# Side-chain replacements in a nanobody against a Chlorobiaceae protein-tyrosine-phosphatase

Target, a protein-tyrosine-phosphatase from Chlorobiaceae (possibly one domain of it): MCVKTTEGRCTVCIHVMFICYENICRSPMAEGIFASLLRRHGLLEYFEVSSAGTVAYQEGSTPDERAIASAVRFGVDISSFRASGLDGDDLQLCDWIFVMDHENHRDVSRLLRPEHADKLYLVMDFVDGCAGQEITDPYYGSADGFDRVARDLFMASEQILLRMFDYYPDLALQAEPFETFQRQERSGD

Starting binder, a 118-residue nanobody (VHH): QVQLVESGGGLVQPGGSLRLSCVDSRSTSSPKLMNWYRQAPGKERELVAALIRSGKAAYADSVKGRFTISRDNAKNTVYLQMRDLKPEDTAVYYCNLIYSLFGGDSPWGQGTQVTVSS

Computed backbone of the complex, before any changes:
Amino acid sequence: MCVKTTEGRCTVCIHVMFICYENICRSPMAEGIFASLLRRHGLLEYFEVSSAGTVAYQEGSTPDERAIASAVRFGVDISSFRASGLDGDDLQLCDWIFVMDHENHRDVSRLLRPEHADKLYLVMDFVDGCAGQEITDPYYGSADGFDRVARDLFMASEQILLRMFDYYPDLALQAEPFETFQRQERSGD
Amino acid sequence: QVQLVESGGGLVQPGGSLRLSCVDSRSTSSPKLMNWYRQAPGKERELVAALIRSGKAAYADSVKGRFTISRDNAKNTVYLQMRDLKPEDTAVYYCNLIYSLFGGDSPWGQGTQVTVSS
Repeated sequence: MCVKTTEGRCTVCIHVMFICYENICRSPMAEGIFASLLRRHGLLEYFEVSSAGTVAYQEGSTPDERAIASAVRFGVDISSFRASGLDGDDLQLCDWIFVMDHENHRDVSRLLRPEHADKLYLVMDFVDGCAGQEITDPYYGSADGFDRVARDLFMASEQILLRMFDYYPDLALQAEPFETFQRQERSGD
Repeated sequence: QVQLVESGGGLVQPGGSLRLSCVDSRSTSSPKLMNWYRQAPGKERELVAALIRSGKAAYADSVKGRFTISRDNAKNTVYLQMRDLKPEDTAVYYCNLIYSLFGGDSPWGQGTQVTVSS
């Protein structure tokens, strides 16, 4: 199925990557939260959503147990995810690249070819009043830090998807209806 | 219990026009996504128009160029202006207003019947 940009260009699949340092805390949560939002609207089939780390230190590891626990409290299961170091070739194929902090931004910027530089975003830039703010690494903090990360990513994910509807107007037409058909049948009117 | 109210349907000849309205009497906030669906007898409900809060709209191919979705923020009302109506447009039309993409199910109203016959 073809999804058209505002300029009329069709794409079969929208490639989205979330990036943090080691891919065990922030970026797997972002991947899971964004994928869950897409799934809720029947949009996941139009996307390839992934996450990676700017370093490959944790290659193959599951996410931090605190990130898993936090995601579950928000209805998202990331327990099967495996950490991966960023592949420069995969990076160039992305349509949207989201980083958590300014260090991530600098590291990714060095790997991107200039013609792709406009695809790189700080994730909190999408939240009104939060431009330039970071989602800081919760690794050395308390479990509350992971819940703050989750809340921020939920907020950002909604705004990101709305921006994508602006960029791909036909994507909004692909959004599946809610479970409301059952309510109409039950009401009998 | 508050629900969406669709109105403006009726019987019209081919080539005619109707403007459907949708009001959520509970809400004073702007929806993030606004949709019109239709369901003909024996068919599945289909999405015919979507309007994003930014003002951008998208339309199913079957209605593109003939239908226009819009919103009046002052009246908290979403419209579907239908022109050049055809017999295949005959259906019950339902609106759907989404205030949060992570929110629960949006309630459906009763819909408004549009009948196009010669």

The site spans a target helix carrying L37, R40 and H41, a helical stretch from F154 to L173, and the following loop around P177, F178 and E179. The nanobody faces it with all three CDRs and part of its framework. Residues are numbered sequentially along each chain, without an antibody numbering scheme.

All structures and effects on binding described here are computed, not measured. Each candidate is made from, and compared with, the working design, meaning the best design up to that point.

## CDR3 beside the target's H41 and E158

The first candidate, L101V, is predicted to impair binding severely. The original leucine packs against the target's H41, E158, L161 and L162, while its backbone hydrogen-bonds to H41 and E158. With valine, no reliable binding pose emerges. Valine is shorter and branches at the β-carbon, so it may fail to reach this surface or may disturb the loop backbone.

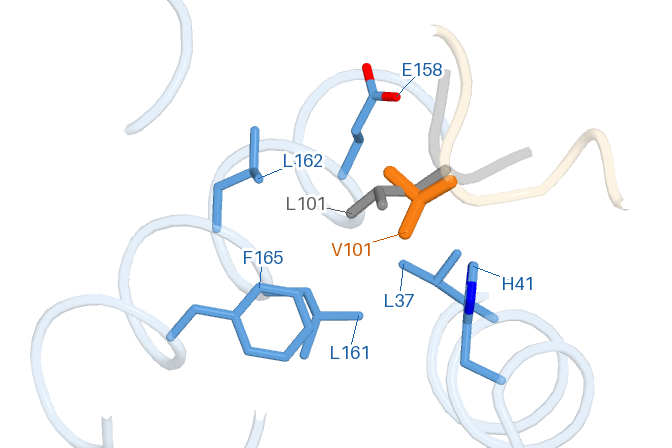
L101V laid onto the earlier design's pose, with the old side chain in gray, the new one in orange and target residues, including H41, E158, L161 and L162, in blue. Here and below, any dashes link polar atoms that lie close in one sampled model; the text counts only contacts that most of the models share.

With L101I, computed binding also goes down sharply. The pose is again too uncertain for contacts to be assigned. Isoleucine matches leucine in size and hydrophobicity but shares valine's β-branch, which suggests that shape near the backbone matters here. The binder keeps L101.

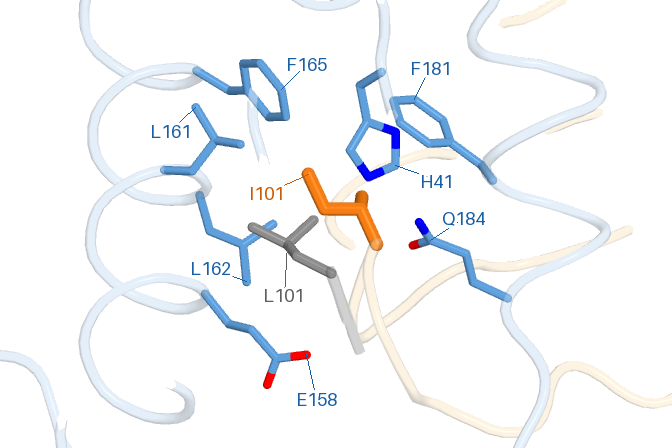
L101I with the target's H41, E158, L161, L162 and F165.

## The CDR2 flank and the base of CDR3

The combination A58R+Y59H+S106W is computed to be strongly unfavorable. In the working design, the binder's A58 rests on the target's P169 and L173, Y59 only grazes L173, and S106 lies against the target's F178. The candidate has no dependable pose. Two small residues become bulky, so crowding is plausible, but no single replacement can be blamed.

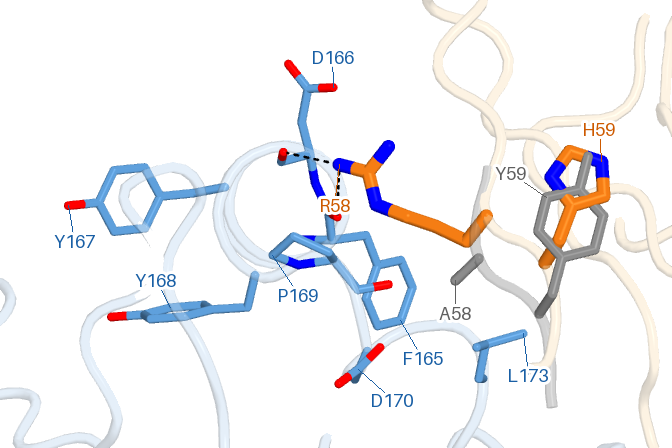
A58R and Y59H with target residues including D166, P169, D170 and L173.

P107F is predicted to impair binding. Neither residue makes a lasting contact with the target, yet the binder's framework residue Y37 loses its packing on the target's P177. The effect is probably indirect, with the rigid proline perhaps helping to shape the base of CDR3.

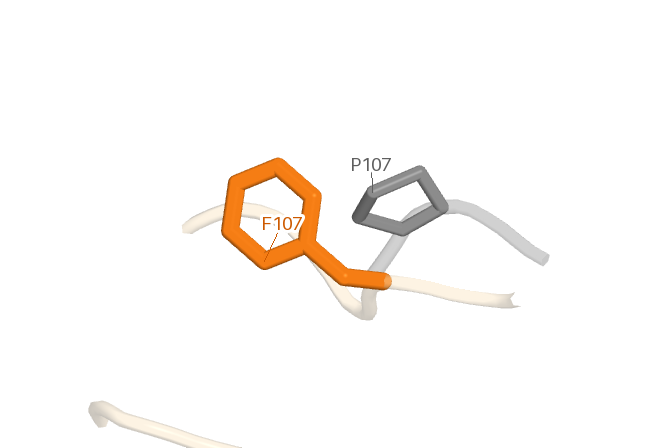
P107F, with the old binder laid onto the new pose and no target residue near enough to be drawn.

Computed binding drops steeply with A58Y alone. Where alanine's methyl group sits against the target's P169 and L173, tyrosine yields no credible pose. Both candidates that enlarge this position fare badly, consistent with a close approach that leaves little room. The working design is still the starting sequence.

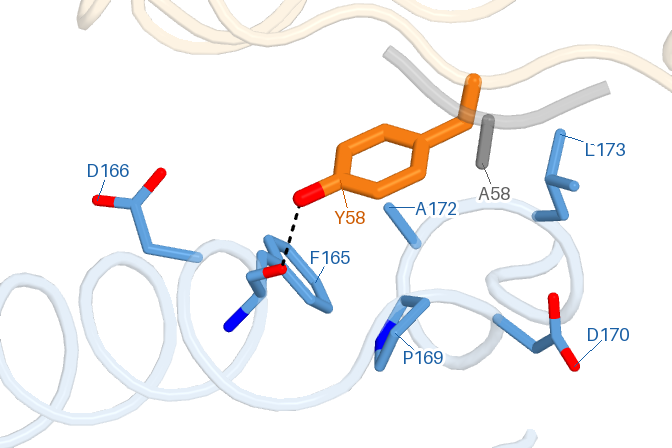
A58Y with the target's F165, P169, A172 and L173 among the residues drawn.

## Nonpolar surfaces along the target's helices

A50V is computed to be favorable. Alanine touches only the target's A172, whereas valine reaches both A172 and L173. The binder's L33 also begins to pack on the target's F165. The added methyl groups appear to fill spare room against a nonpolar patch, and V50 enters the working design.

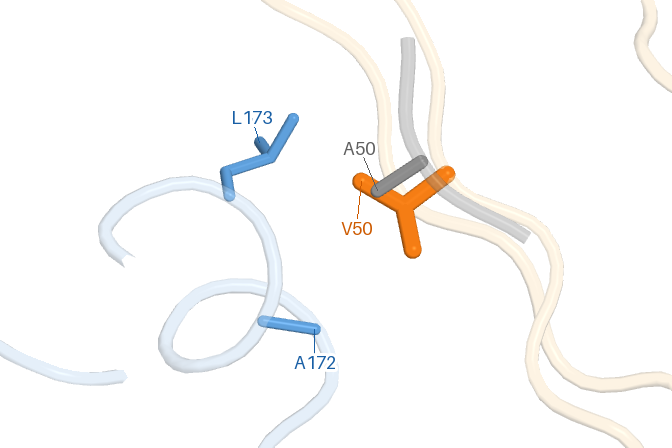
A50V with the target's A172 and L173.

The next replacement, F102W, is predicted to improve binding. Phenylalanine packs on the target's L37, F154 and E158. Tryptophan keeps L37 and F154, gives up E158, and extends to I33, S36 and R40, while the backbone hydrogen bond to R40 persists. It also hydrogen-bonds to the backbone of F154. The indole probably suits this space between helices because it offers both a broader ring and an NH donor, which phenylalanine lacks. W102 is carried forward.

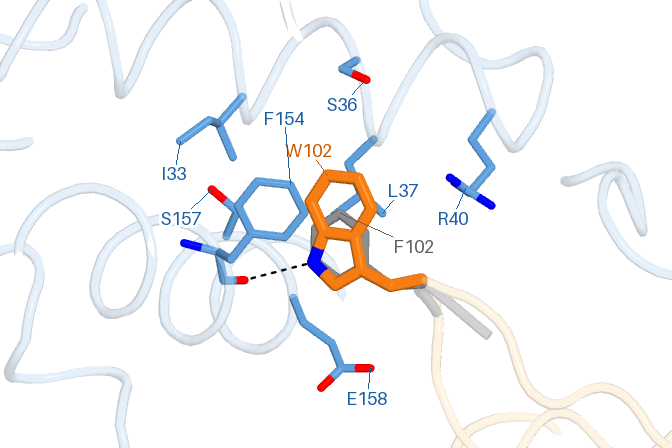
F102W with the target's I33, S36, L37, R40 and F154 among the residues drawn.

For I52Y, computed binding goes down by a wide margin. Tyrosine retains isoleucine's packing on the target's F165, P169 and A172 and adds a hydrogen bond to the P169 backbone. These contacts do not explain the loss, although the larger ring may be hard to accommodate. I52 stays.

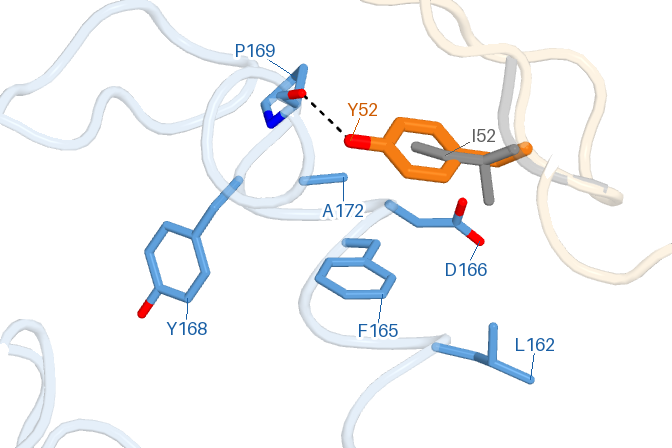
I52Y with target residues including F165, D166, P169 and A172.

## CDR3 along the target's loop

G103L leaves computed binding essentially unchanged. Glycine has no persistent target contact, whereas leucine packs on the target's F181 and forms a backbone-to-backbone hydrogen bond with it. The binder's D105 gains a similar bond with the target's F178, but the binder's S100 loses its hydrogen bond to the target's E158. Gains and losses may cancel, and the replacement is not kept.

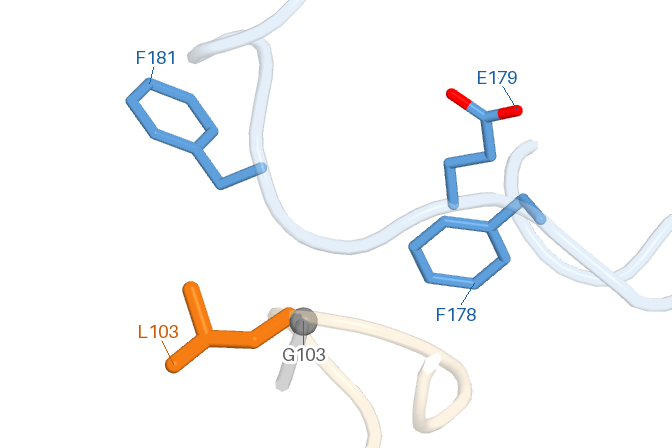
G103L with the target's F178, E179 and F181.

D105E is computed to be about neutral. Aspartate only brushes the target's E179 and R183. The longer glutamate packs on E179, and the binder's W108 gains a hydrogen bond to that residue. Bringing two acidic side chains together may offset any benefit, and the working design retains D105.

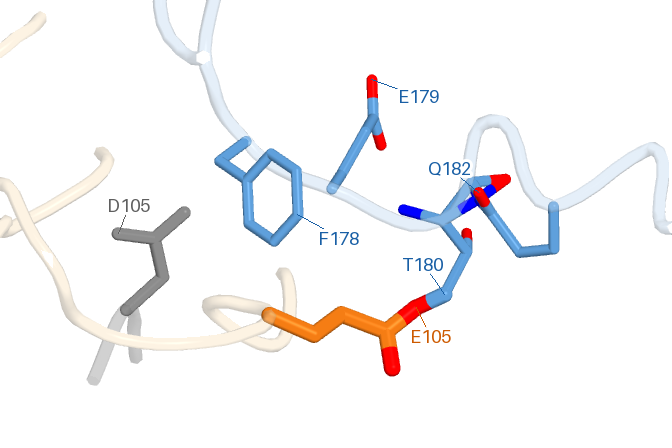
D105E with the target's F178, E179, T180 and Q182, the old binder laid onto the new pose.

## The surface from the target's R40 to D166

W102G is predicted to impair binding greatly. Glycine makes backbone hydrogen bonds to the target's R40 and E158, but all of tryptophan's packing on I33, S36, L37, R40 and F154 disappears, along with the bond to the F154 backbone. The binder's K32 also stops packing on E158. New contacts from the binder's W108 to the target's P177 and E179 evidently do not compensate. Across glycine, phenylalanine and tryptophan, the predictions point to side-chain bulk as the main contribution of position 102.

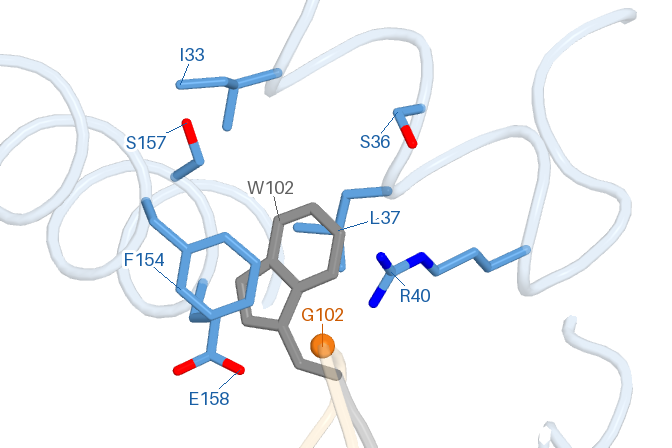
W102G with target residues including I33, S36, L37, R40 and F154.

Together, K32F+S54N+W102F are computed to be highly unfavorable. The binder's F32 packs on the target's E158 and L162 as lysine does, but cannot offer a positive charge to the glutamate. N54 touches the target's D166 without serine's hydrogen bond. F102 gives up the wider packing of tryptophan and its bond to the F154 backbone. That reversal undoes an earlier gain and probably contributes, but the shares cannot be separated, and none of the replacements is adopted.

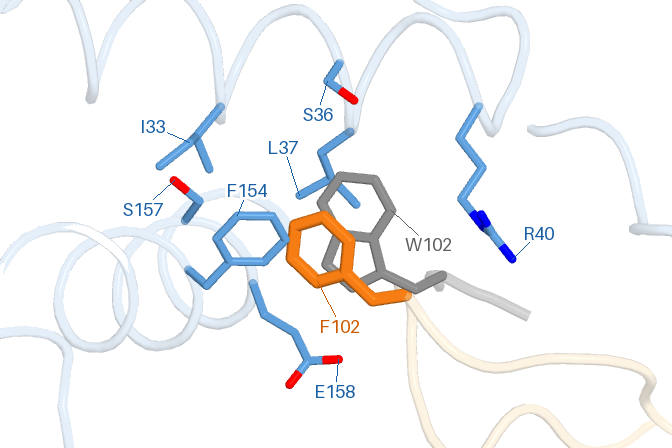
W102F with target residues including I33, L37, R40, F154 and E158.

S54I makes little difference to computed binding. Serine's hydrogen bond to the target's D166 is lost, and isoleucine finds no stable contact. Other binder residues adjust: R53 forms a salt bridge with D166 and I52 packs on it, while K56 loses its bond to the D166 backbone. The binder's L33 gains packing on the target's L162, and K32 loses packing on the target's E158. The serine's bond thus seems replaceable, though S54 remains in the working design.

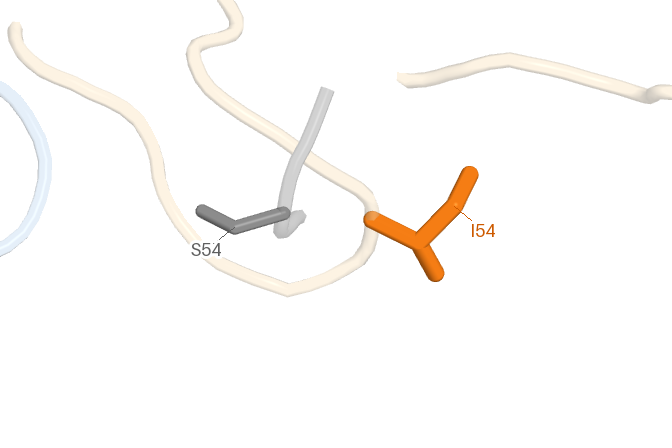
S54I, with the old binder laid onto the new pose and no target residue within drawing range.

## The length of CDR3 and the edge of CDR2

Computed binding goes up with S100E+L101F+D105H. F101 preserves leucine's packing and backbone hydrogen bonds and additionally reaches the target's L37 and F165. Like leucine, it has no β-branch. H105 replaces a marginal aspartate contact with packing on the target's P177, F178 and E179 and hydrogen bonds to the F178 backbone. The binder's W102 gains a hydrogen bond to the target's S157, packs on E158, and trades its backbone bond to R40 for one to E158.

There are apparent costs as well. E100 exchanges serine's hydrogen bond for a like charge near the target's E158, and the binder's K32 no longer packs on that residue. The broader packing may outweigh these, but no replacement is tested alone. All three join the working design.

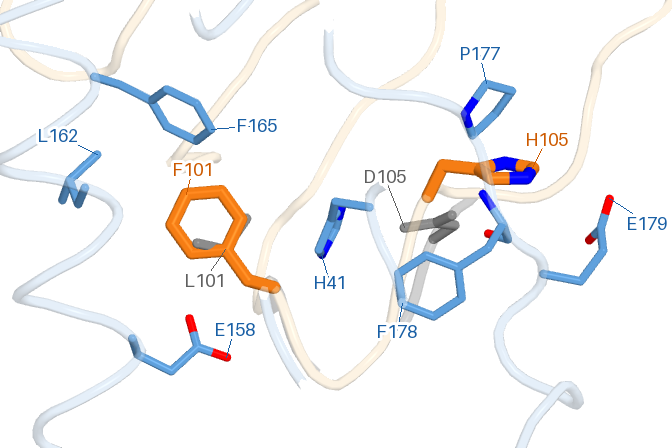
L101F and D105H with the target's H41, E158, L162, F165, P177, F178 and E179.

A57S has no appreciable effect on computed binding. Alanine and serine both barely reach the target's P169, so the added hydroxyl apparently has little to engage. A57 is retained.

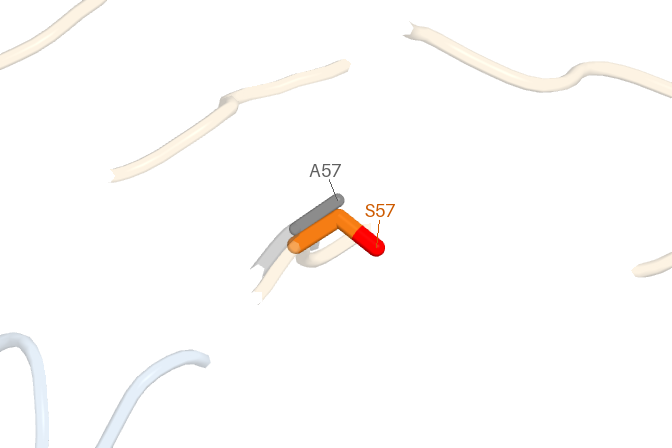
A57S, with no target residue close enough to be drawn.

## What the target favors

The best design carries A50V+S100E+L101F+F102W+D105H. It is predicted to bind much better than the starting nanobody, with a confidently modelled interface.

Its sequence is: QVQLVESGGGLVQPGGSLRLSCVDSRSTSSPKLMNWYRQAPGKERELVAVLIRSGKAAYADSVKGRFTISRDNAKNTVYLQMRDLKPEDTAVYYCNLIYEFWGGHSPWGQGTQVTVSS

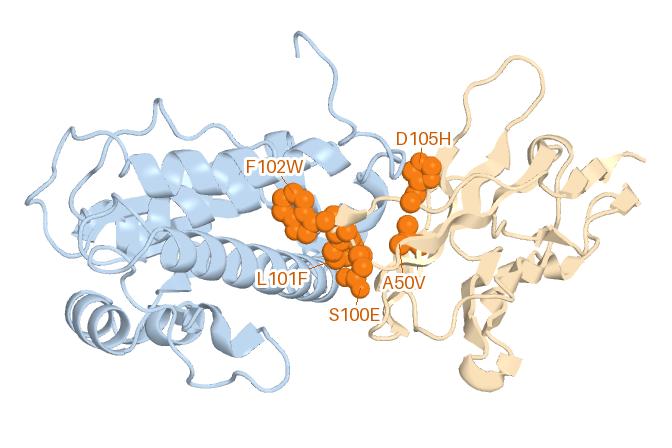
The whole final complex, with the target in pale blue, the binder in pale orange and the side chains that differ from the start as orange spheres.

The predictions favor an interface anchored by binder positions 101 and 102. Position 101 suits a sizeable hydrophobic side chain without a β-branch, leucine or phenylalanine, against the target's H41, E158, L161 and L162. Position 102 suits a large aromatic, with tryptophan the best of those tried, between the target's L37 and F154. In CDR2, the target's surface from F165 to L173 favors compact nonpolar residues: valine at 50, isoleucine at 52 and alanine at 58.

The best design also has a salt bridge from the binder's K32 to the target's E158 and places H105 along the target's loop, although neither is isolated by a candidate. Its E100, beside a like charge, should not be read as a preference. Binder positions 54, 57 and 103 tolerate the single replacements tried without predicted gain.

The predictions argue against valine or isoleucine at 101, glycine at 102, tyrosine at 52 or 58, and phenylalanine in place of P107. Added contacts alone do not guarantee better computed binding.